# Designing a minibinder against a WGR domain-containing protein

The target is a WGR domain-containing protein from Sirenicapillariaceae, and the sequence used here may represent one domain of it. The site considered spans strand, helix and loop segments, with a mixture of hydrophobic and charged side chains.

Target sequence: MNATITTIRKVTLNFFDPSCNSNKVWIGTVTSDGKFIAEWGRVLEGSHRQSKTKQFPSISQAENELDKKIAEKLGLWLSIHRNR

Starting minibinder, 94 residues: DEFVGPDAADPNAPGLTVTGEGPVESVLRDAYRILRRARGRRTRLRRRTRFTRSARSELRRARRLRRRLRRDPPRFYRAIARQIERAIAELEAQ

Predicted starting complex, target first:
Amino acid sequence: MNATITTIRKVTLNFFDPSCNSNKVWIGTVTSDGKFIAEWGRVLEGSHRQSKTKQFPSISQAENELDKKIAEKLGLWLSIHRNR
Amino acid sequence: DEFVGPDAADPNAPGLTVTGEGPVESVLRDAYRILRRARGRRTRLRRRTRFTRSARSELRRARRLRRRLRRDPPRFYRAIARQIERAIAELEAQ
Repeated sequence: MNATITTIRKVTLNFFDPSCNSNKVWIGTVTSDGKFIAEWGRVLEGSHRQSKTKQFPSISQAENELDKKIAEKLGLWLSIHRNR
Repeated sequence: DEFVGPDAADPNAPGLTVTGEGPVESVLRDAYRILRRARGRRTRLRRRTRFTRSARSELRRARRLRRRLRRDPPRFYRAIARQIERAIAELEAQ
């Protein structure tokens, strides 16, 4: 009777820059009930992370949002570091 | 090789790792690897360190990814595609 909510897809991006002591993570998750969950923060600080959840009408739409966010994060990273 | 962390020759270089099994993750890992290697090559050339032969391999990989991005792009890949075009142009000039 109770539906189990499962992880459909999970992506972890680790942004590492020892020159400024930066070690950050971004995690995007899509769940079987159509949610997109973004979590981000410093890798070594443990459980102190920020989170945002968006509900979508379908898993497919949530995955589309995940793809968009991944591409945006990579584009930003490459823009910052293209000259180094 | 799934890990695209800091360059072993420069452990202080910035890095990005991507984990996950989807096709978008695969595109992003390939894109990051190509662009990181092009940046490393550009740094070595700027320091006048000799750098040969690997340009052909990197160019081949970048052209393959460009074909993939042109044929089947999610609408969000525009920034990545732009950076890959720049890397191809840079490698072709060498």

All structures and binding outcomes described here are computational predictions, not experimental measurements. Each variant edits the binder and is compared with the best design so far, from which it is made.

## The binder's first strand, helices and loops

The first variant puts isoleucine in place of Thr17, in the first strand, and glutamate in place of Phe76, in the third helix. The predicted verdict is a loss. Neither the starting design nor the variant can be placed reliably on the target, so contacts offer no explanation.

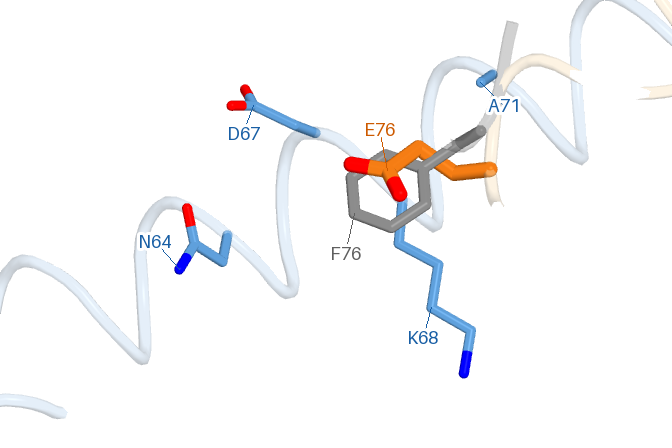
Glutamate in place of Phe76, with the old side chain gray, the new one orange, and target residues Asn64, Asp67, Lys68 and Ala71 blue. The close-ups each come from a single predicted structure, whose polar contacts are dashed; a bond that most other predictions lack is treated as absent in the text.

With lysine in place of Pro6, in a loop, and aspartate in place of Leu28, in the first helix, predicted binding worsens. The binder's placement remains uncertain. Aspartate suits helices less well than leucine, so the cost may lie in the binder's own fold.

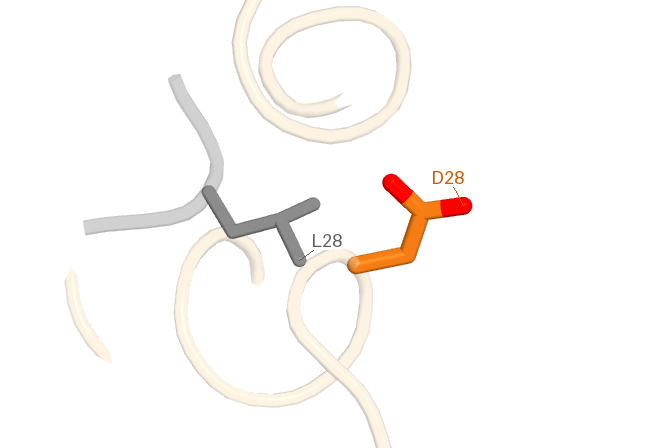
Aspartate in place of Leu28, with the earlier binder overlaid and no target residue near enough to draw.

With glycine in place of Ala13 and methionine in place of Thr43, the complex is predicted to form about as readily. These loop edits leave the binding mode unresolved, and neither is kept.

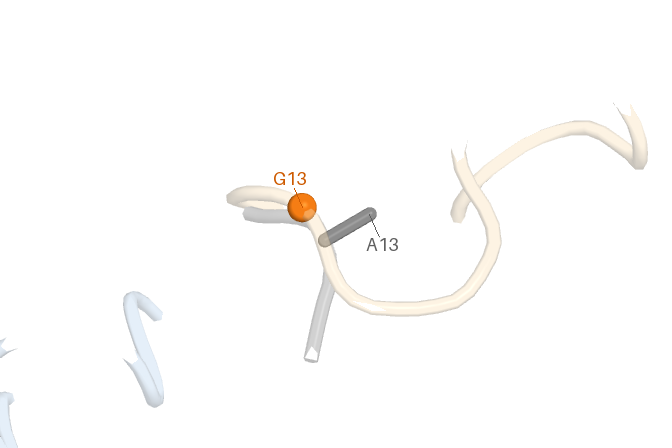
Glycine in place of Ala13, with no target residue near enough to draw.

Glutamate in place of Phe76, now paired with asparagine in place of Ala79, lowers the expected affinity. Both edits could unsettle the third helix, but there are no dependable contacts to interpret. The starting design remains the best so far.

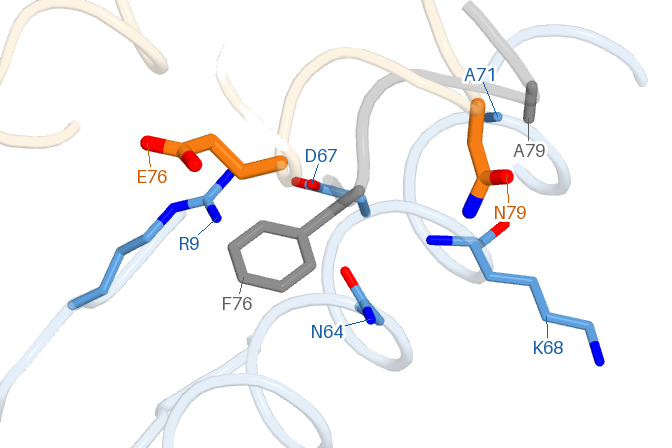
Glutamate in place of Phe76 and asparagine in place of Ala79, with the earlier binder overlaid, near target Arg9, Asn64, Asp67, Lys68 and Ala71.

For the variant with leucine in place of Gly20, predicted binding improves greatly. The binder now takes a defined position, with Leu20 of its first strand resting against target Val11. Glycine is flexible and has no side chain to bury, so leucine probably both steadies the strand and supplies a hydrophobic contact. In this arrangement the strand pairs with a target strand through backbone hydrogen bonds. The edit is carried forward.

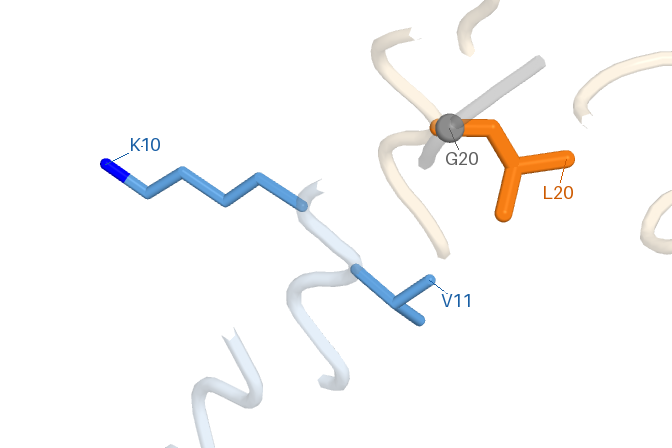
Leucine in place of Gly20, beside target Lys10 and Val11.

## The strand pairing and its flanks

The variant with alanine in place of Pro11 and lysine in place of Leu16 is expected to bind far less avidly than the best design so far. Pro11, in a loop, only grazes target Pro18, whereas Leu16, in the first strand, nestles among target Leu13, Phe15 and Trp77. After the edits, the binder has no reliable placement. A charge in that hydrophobic cluster is the likelier cause, although the two edits are not tested apart.

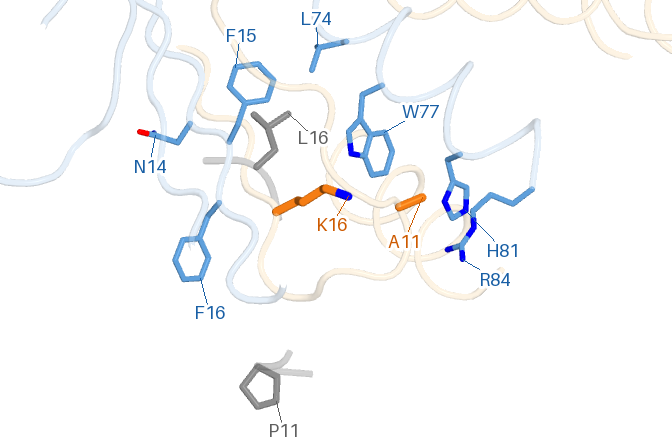
Lysine in place of Leu16 and alanine in place of Pro11, with target residues including Phe15, Phe16, Leu74 and Trp77.

For arginine in place of Gly22 and alanine in place of Ser26, the computed verdict is a large loss. Gly22, in the first strand, lies at the edge of contact with target Ile8, and Ser26, in the first helix, brushes target Arg9 and Glu63. Such light contacts hardly explain why the docking becomes uncertain, though a bulky arginine may fit poorly where the strand gives way to a loop.

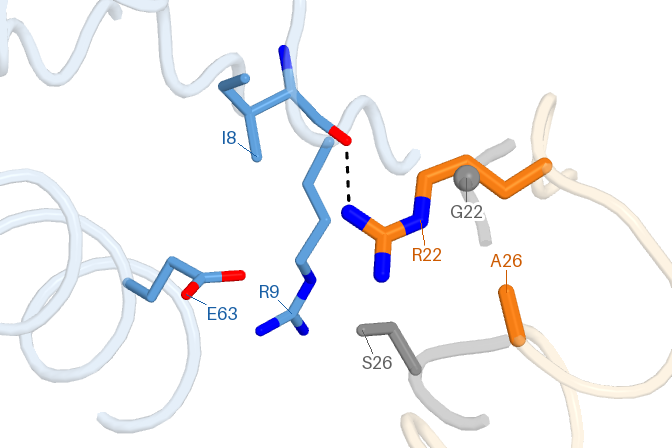
Arginine in place of Gly22 and alanine in place of Ser26, near target Ile8, Arg9 and Glu63.

Modelled binding with arginine in place of Glu21 and glycine in place of Ala38 worsens sharply. Glu21 lies against target Lys10 and shares a backbone hydrogen bond with it, while Ala38 just reaches target Leu78. The variant has no well-defined binding mode. Arginine could repel the target lysine, and glycine could loosen the first helix; either may contribute.

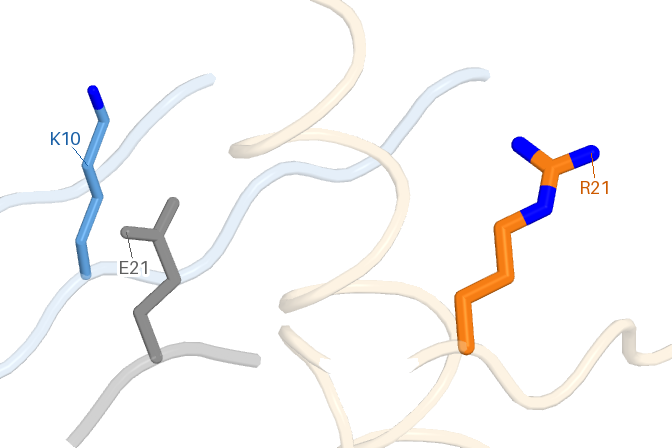
Arginine in place of Glu21 beside target Lys10, with the variant superposed on the earlier design's pose.

## The loop after the first helix and the second strand

With glutamine in place of Arg29 and aspartate in place of Arg41, the complex is predicted to form far less readily. Arg29, in the first helix, sits near the like charge of target Arg9, and glutamine makes no lasting contact. Arg41, in the following loop, lies against target Leu78 and Arg82 and hydrogen-bonds to the backbone of target His81. The shorter aspartate keeps only the Leu78 contact, and binder Arg42 also parts from target Phe16. These losses plausibly outweigh any relief of repulsion.

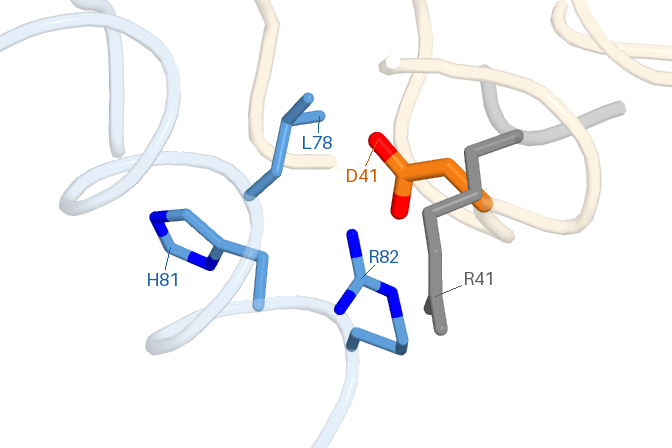
Aspartate in place of Arg41, with the earlier binder overlaid, near target Leu78, His81 and Arg82.

Isoleucine in place of Arg47, together with valine in place of Thr49, raises the expected affinity. Neither second-strand position holds a contact with the target, before or after. Elsewhere, binder Arg41 gains a hydrogen bond to the backbone of target Leu78, and binder Thr43 gains one to target Trp77. Binder Arg37 and Arg42 lose their packing against target Ala71 and Phe16, respectively. Isoleucine and valine both favor strands, so they may help position the neighboring loop. Both edits are carried forward.

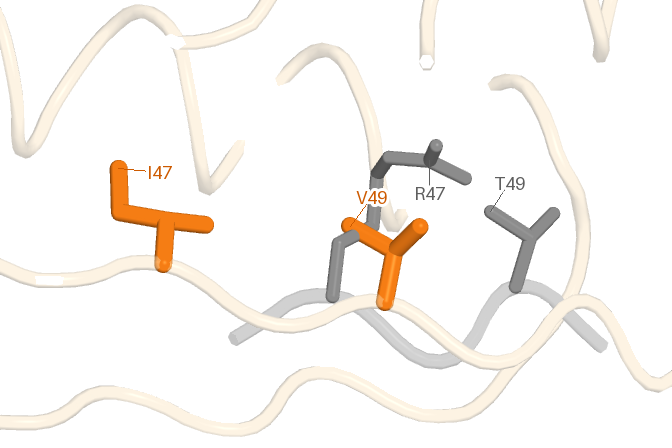
Isoleucine in place of Arg47 and valine in place of Thr49, with the earlier binder overlaid and no target residue near enough to draw.

For the variant with phenylalanine in place of Ala13 and valine in place of Thr52, both in loops, predicted binding deteriorates. Position 13 trades a glancing contact with target Pro18 for one with Phe16, and position 52 loses its faint touch on target Ile8. Binder Thr43 gains packing against target Trp77, but binder Pro14 leaves target Trp77 and His81, and binder Arg41 leaves target Arg82. The large ring may displace the adjacent proline while contributing little itself.

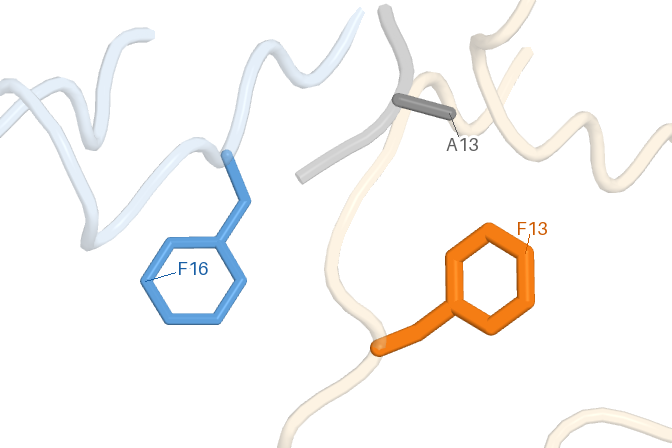
Phenylalanine in place of Ala13, with the earlier binder overlaid, near target Phe16.

The variant with alanine in place of Val49 is expected to bind less avidly than the best design so far. Neither side chain engages the target steadily, so the effect appears indirect. Alanine is smaller and a poorer strand former, which suggests that valine supports the binder's fold.

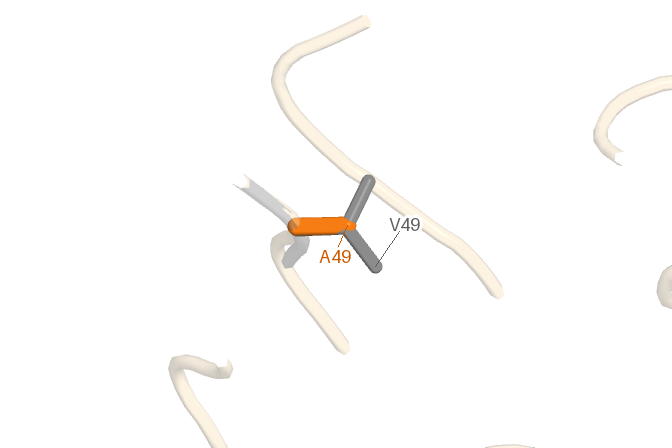
Alanine in place of Val49, with no target residue near enough to draw.

Leucine in place of Arg42 is judged a loss in predicted binding. The arginine only skims target His81 and Arg84, whereas leucine settles against target Trp77 and Leu78. Binder Arg37 and Arg44 also gain contacts with target Ala71 and Phe16, respectively. However, binder Pro14 loses its packing with target Trp77, binder Glu21 its packing with target Lys10, and binder Arg41 its hydrogen bond to target Leu78. Leucine may draw the loop toward the hydrophobic patch at the expense of existing interactions.

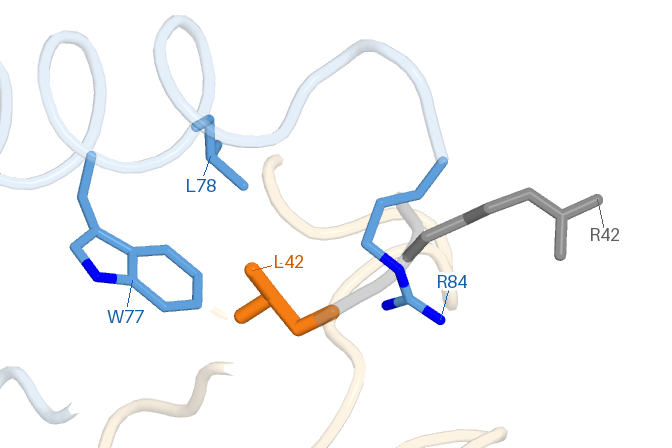
Leucine in place of Arg42, with the earlier binder overlaid, near target Trp77, Leu78 and Arg84.

## Hydrophobic and charged surfaces around the paired strands

With isoleucine in place of Thr19 and glutamate in place of Ile34, predicted binding worsens. Position 19 keeps its backbone hydrogen bond with target Thr12 and adds packing there. Position 34, in the first helix, still meets target Leu74, but now sets a charged side chain against a hydrophobic one, which may be the greater cost. Binder Leu16 shifts from target Leu13 to Leu74, and binder Thr43 gains packing with target Trp77. Binder Ser26 and Arg41 lose their contacts with target Arg9 and Arg82, respectively.

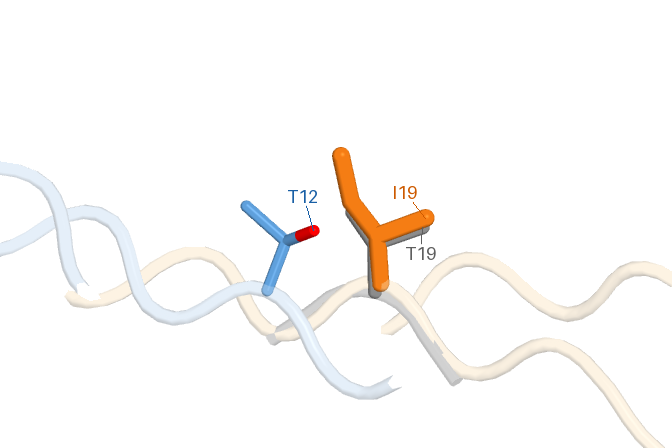
Isoleucine in place of Thr19, beside target Thr12.

With tyrosine in place of Pro23 and glutamine in place of Arg42, the modelled complex forms less readily. Pro23, in the loop after the first strand, lightly touches target Ile8 and Arg9, while tyrosine grazes only Ile8. Gln42 sits more closely against target Arg84 than arginine does. Binder Thr43 gains packing with target Trp77, and binder Glu21 loses it with target Lys10. These mixed changes do not single out either edit.

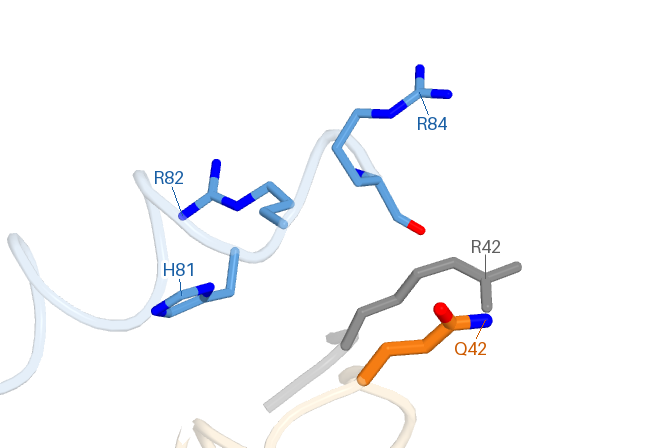
Glutamine in place of Arg42, near target His81, Arg82 and Arg84.

Isoleucine in place of Arg29 brings the predicted affinity down. The edit removes a positive charge near target Arg9 and makes no stable contact of its own, so the contacts do not explain the result. Arginine may serve the first helix better than the β-branched isoleucine does.

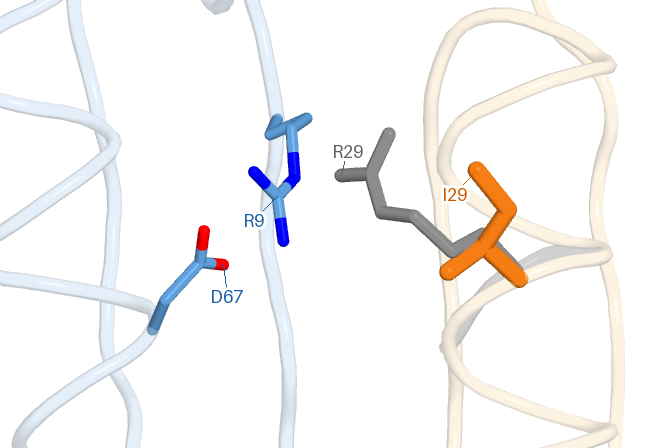
Isoleucine in place of Arg29, near target Arg9 and Asp67.

For the variant with aspartate in place of Leu20 and lysine in place of Arg41, binding is predicted to deteriorate. Asp20 still contacts target Val11 and adds a salt bridge with target Arg9. Lys41 stays against target Leu78 but lacks the hydrogen bond to its backbone, and packing with target Arg82 gives way to a close approach of like charges. Binder Glu21 loses packing with target Lys10, and binder Ser26 and Arg29 move away from target Arg9. The salt bridge apparently cannot offset a poorer partner for valine, a weaker loop contact, or both.

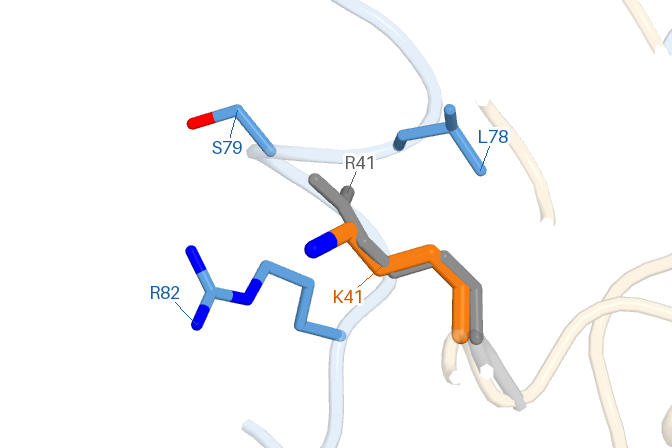
Lysine in place of Arg41, near target Leu78, Ser79 and Arg82.

## The loops at the periphery

The variant with serine in place of Pro23 and phenylalanine in place of Pro73 is expected to bind more avidly than the best design so far. Ser23 keeps the light touch on target Ile8 but not that on Arg9, and loop position 73 has no persistent target contact in either form. Binder Arg41 loses its packing with target Arg82. Contacts therefore do not account for the gain, though replacing one or both prolines may ease backbone strain. Both edits are carried forward.

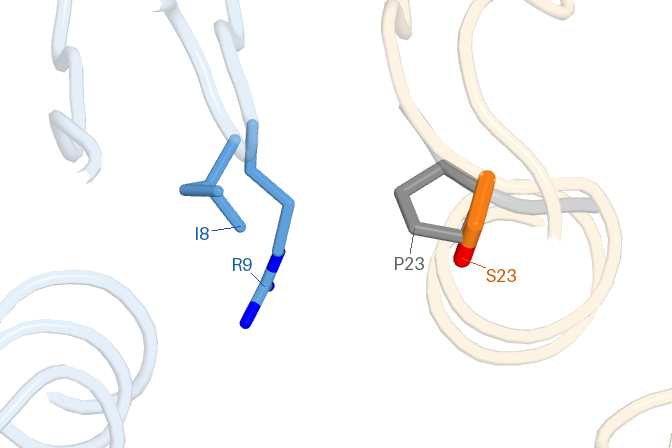
Serine in place of Pro23, near target Ile8 and Arg9.

For glutamate in place of Arg42, the predicted verdict is neutral. Arg42 at this stage rests against target Asn83 and Arg84, and glutamate gives up both contacts. Meanwhile, binder Ile34, Arg37 and Ala38 gain packing with target Ile70, Ala71 and Leu78, respectively. Closer contact along the first helix may compensate for the loss at the loop. The edit is not kept.

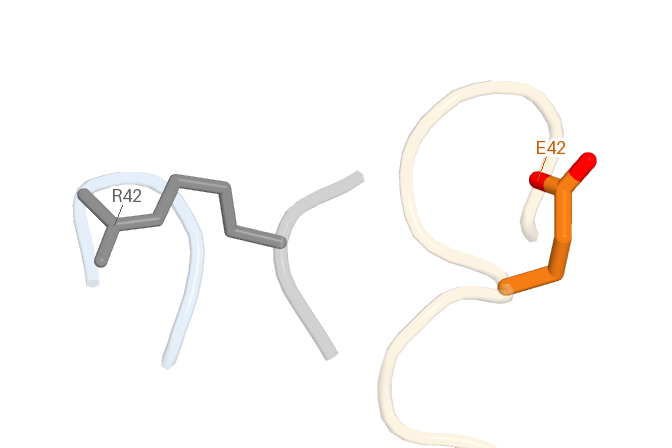
Glutamate in place of Arg42, with the earlier binder overlaid and no target residue near enough to draw.

## The interface as a whole

The best design overall carries leucine in place of Gly20, serine in place of Pro23, isoleucine in place of Arg47, valine in place of Thr49 and phenylalanine in place of Pro73. Its predicted binding is far better than that of the starting design, and its interface is modelled with confidence.

Final sequence: DEFVGPDAADPNAPGLTVTLEGSVESVLRDAYRILRRARGRRTRLRIRVRFTRSARSELRRARRLRRRLRRDFPRFYRAIARQIERAIAELEAQ

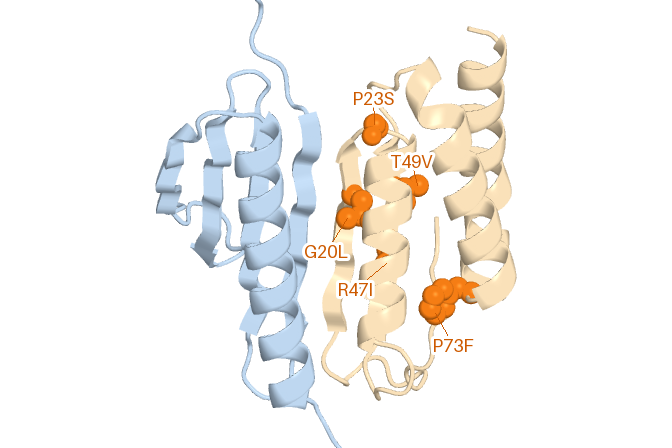
The final complex, with the target pale blue, the binder pale orange and the side chains that differ from the start shown as orange spheres.

The predictions favor a binder that pairs with the target's strand. Binder Gly15, Thr17, Thr19 and Glu21 form backbone hydrogen bonds with target Phe16, Asn14, Thr12 and Lys10, respectively. The intervening binder positions suit hydrophobic side chains: Leu16 against target Leu13, Phe15 and Trp77, Val18 against target Leu13, and Leu20 against target Val11. Leucine at position 20 has the clearest support from a single edit.

On the first helix, the favored design places Ile34 and Arg37 against target Leu74, while binder Asp30 and Arg33 form salt bridges with target Arg9 and Asp67, respectively. In the loops, binder Pro14 and Thr43 contact target Trp77, and arginine appears preferable at position 41, where it reaches the backbone of target Leu78. Position 42 tolerates either charge better than leucine. Away from the target, valine is preferred to alanine at position 49.

The predictions argue against charges at binder positions 16, 20 and 34 and against arginine at 21 or 22, although each was tried only alongside another edit. They also caution against judging an edit by one contact, since adding hydrophobic packing at position 42 and removing an apparent repulsion at position 29 each weaken predicted binding.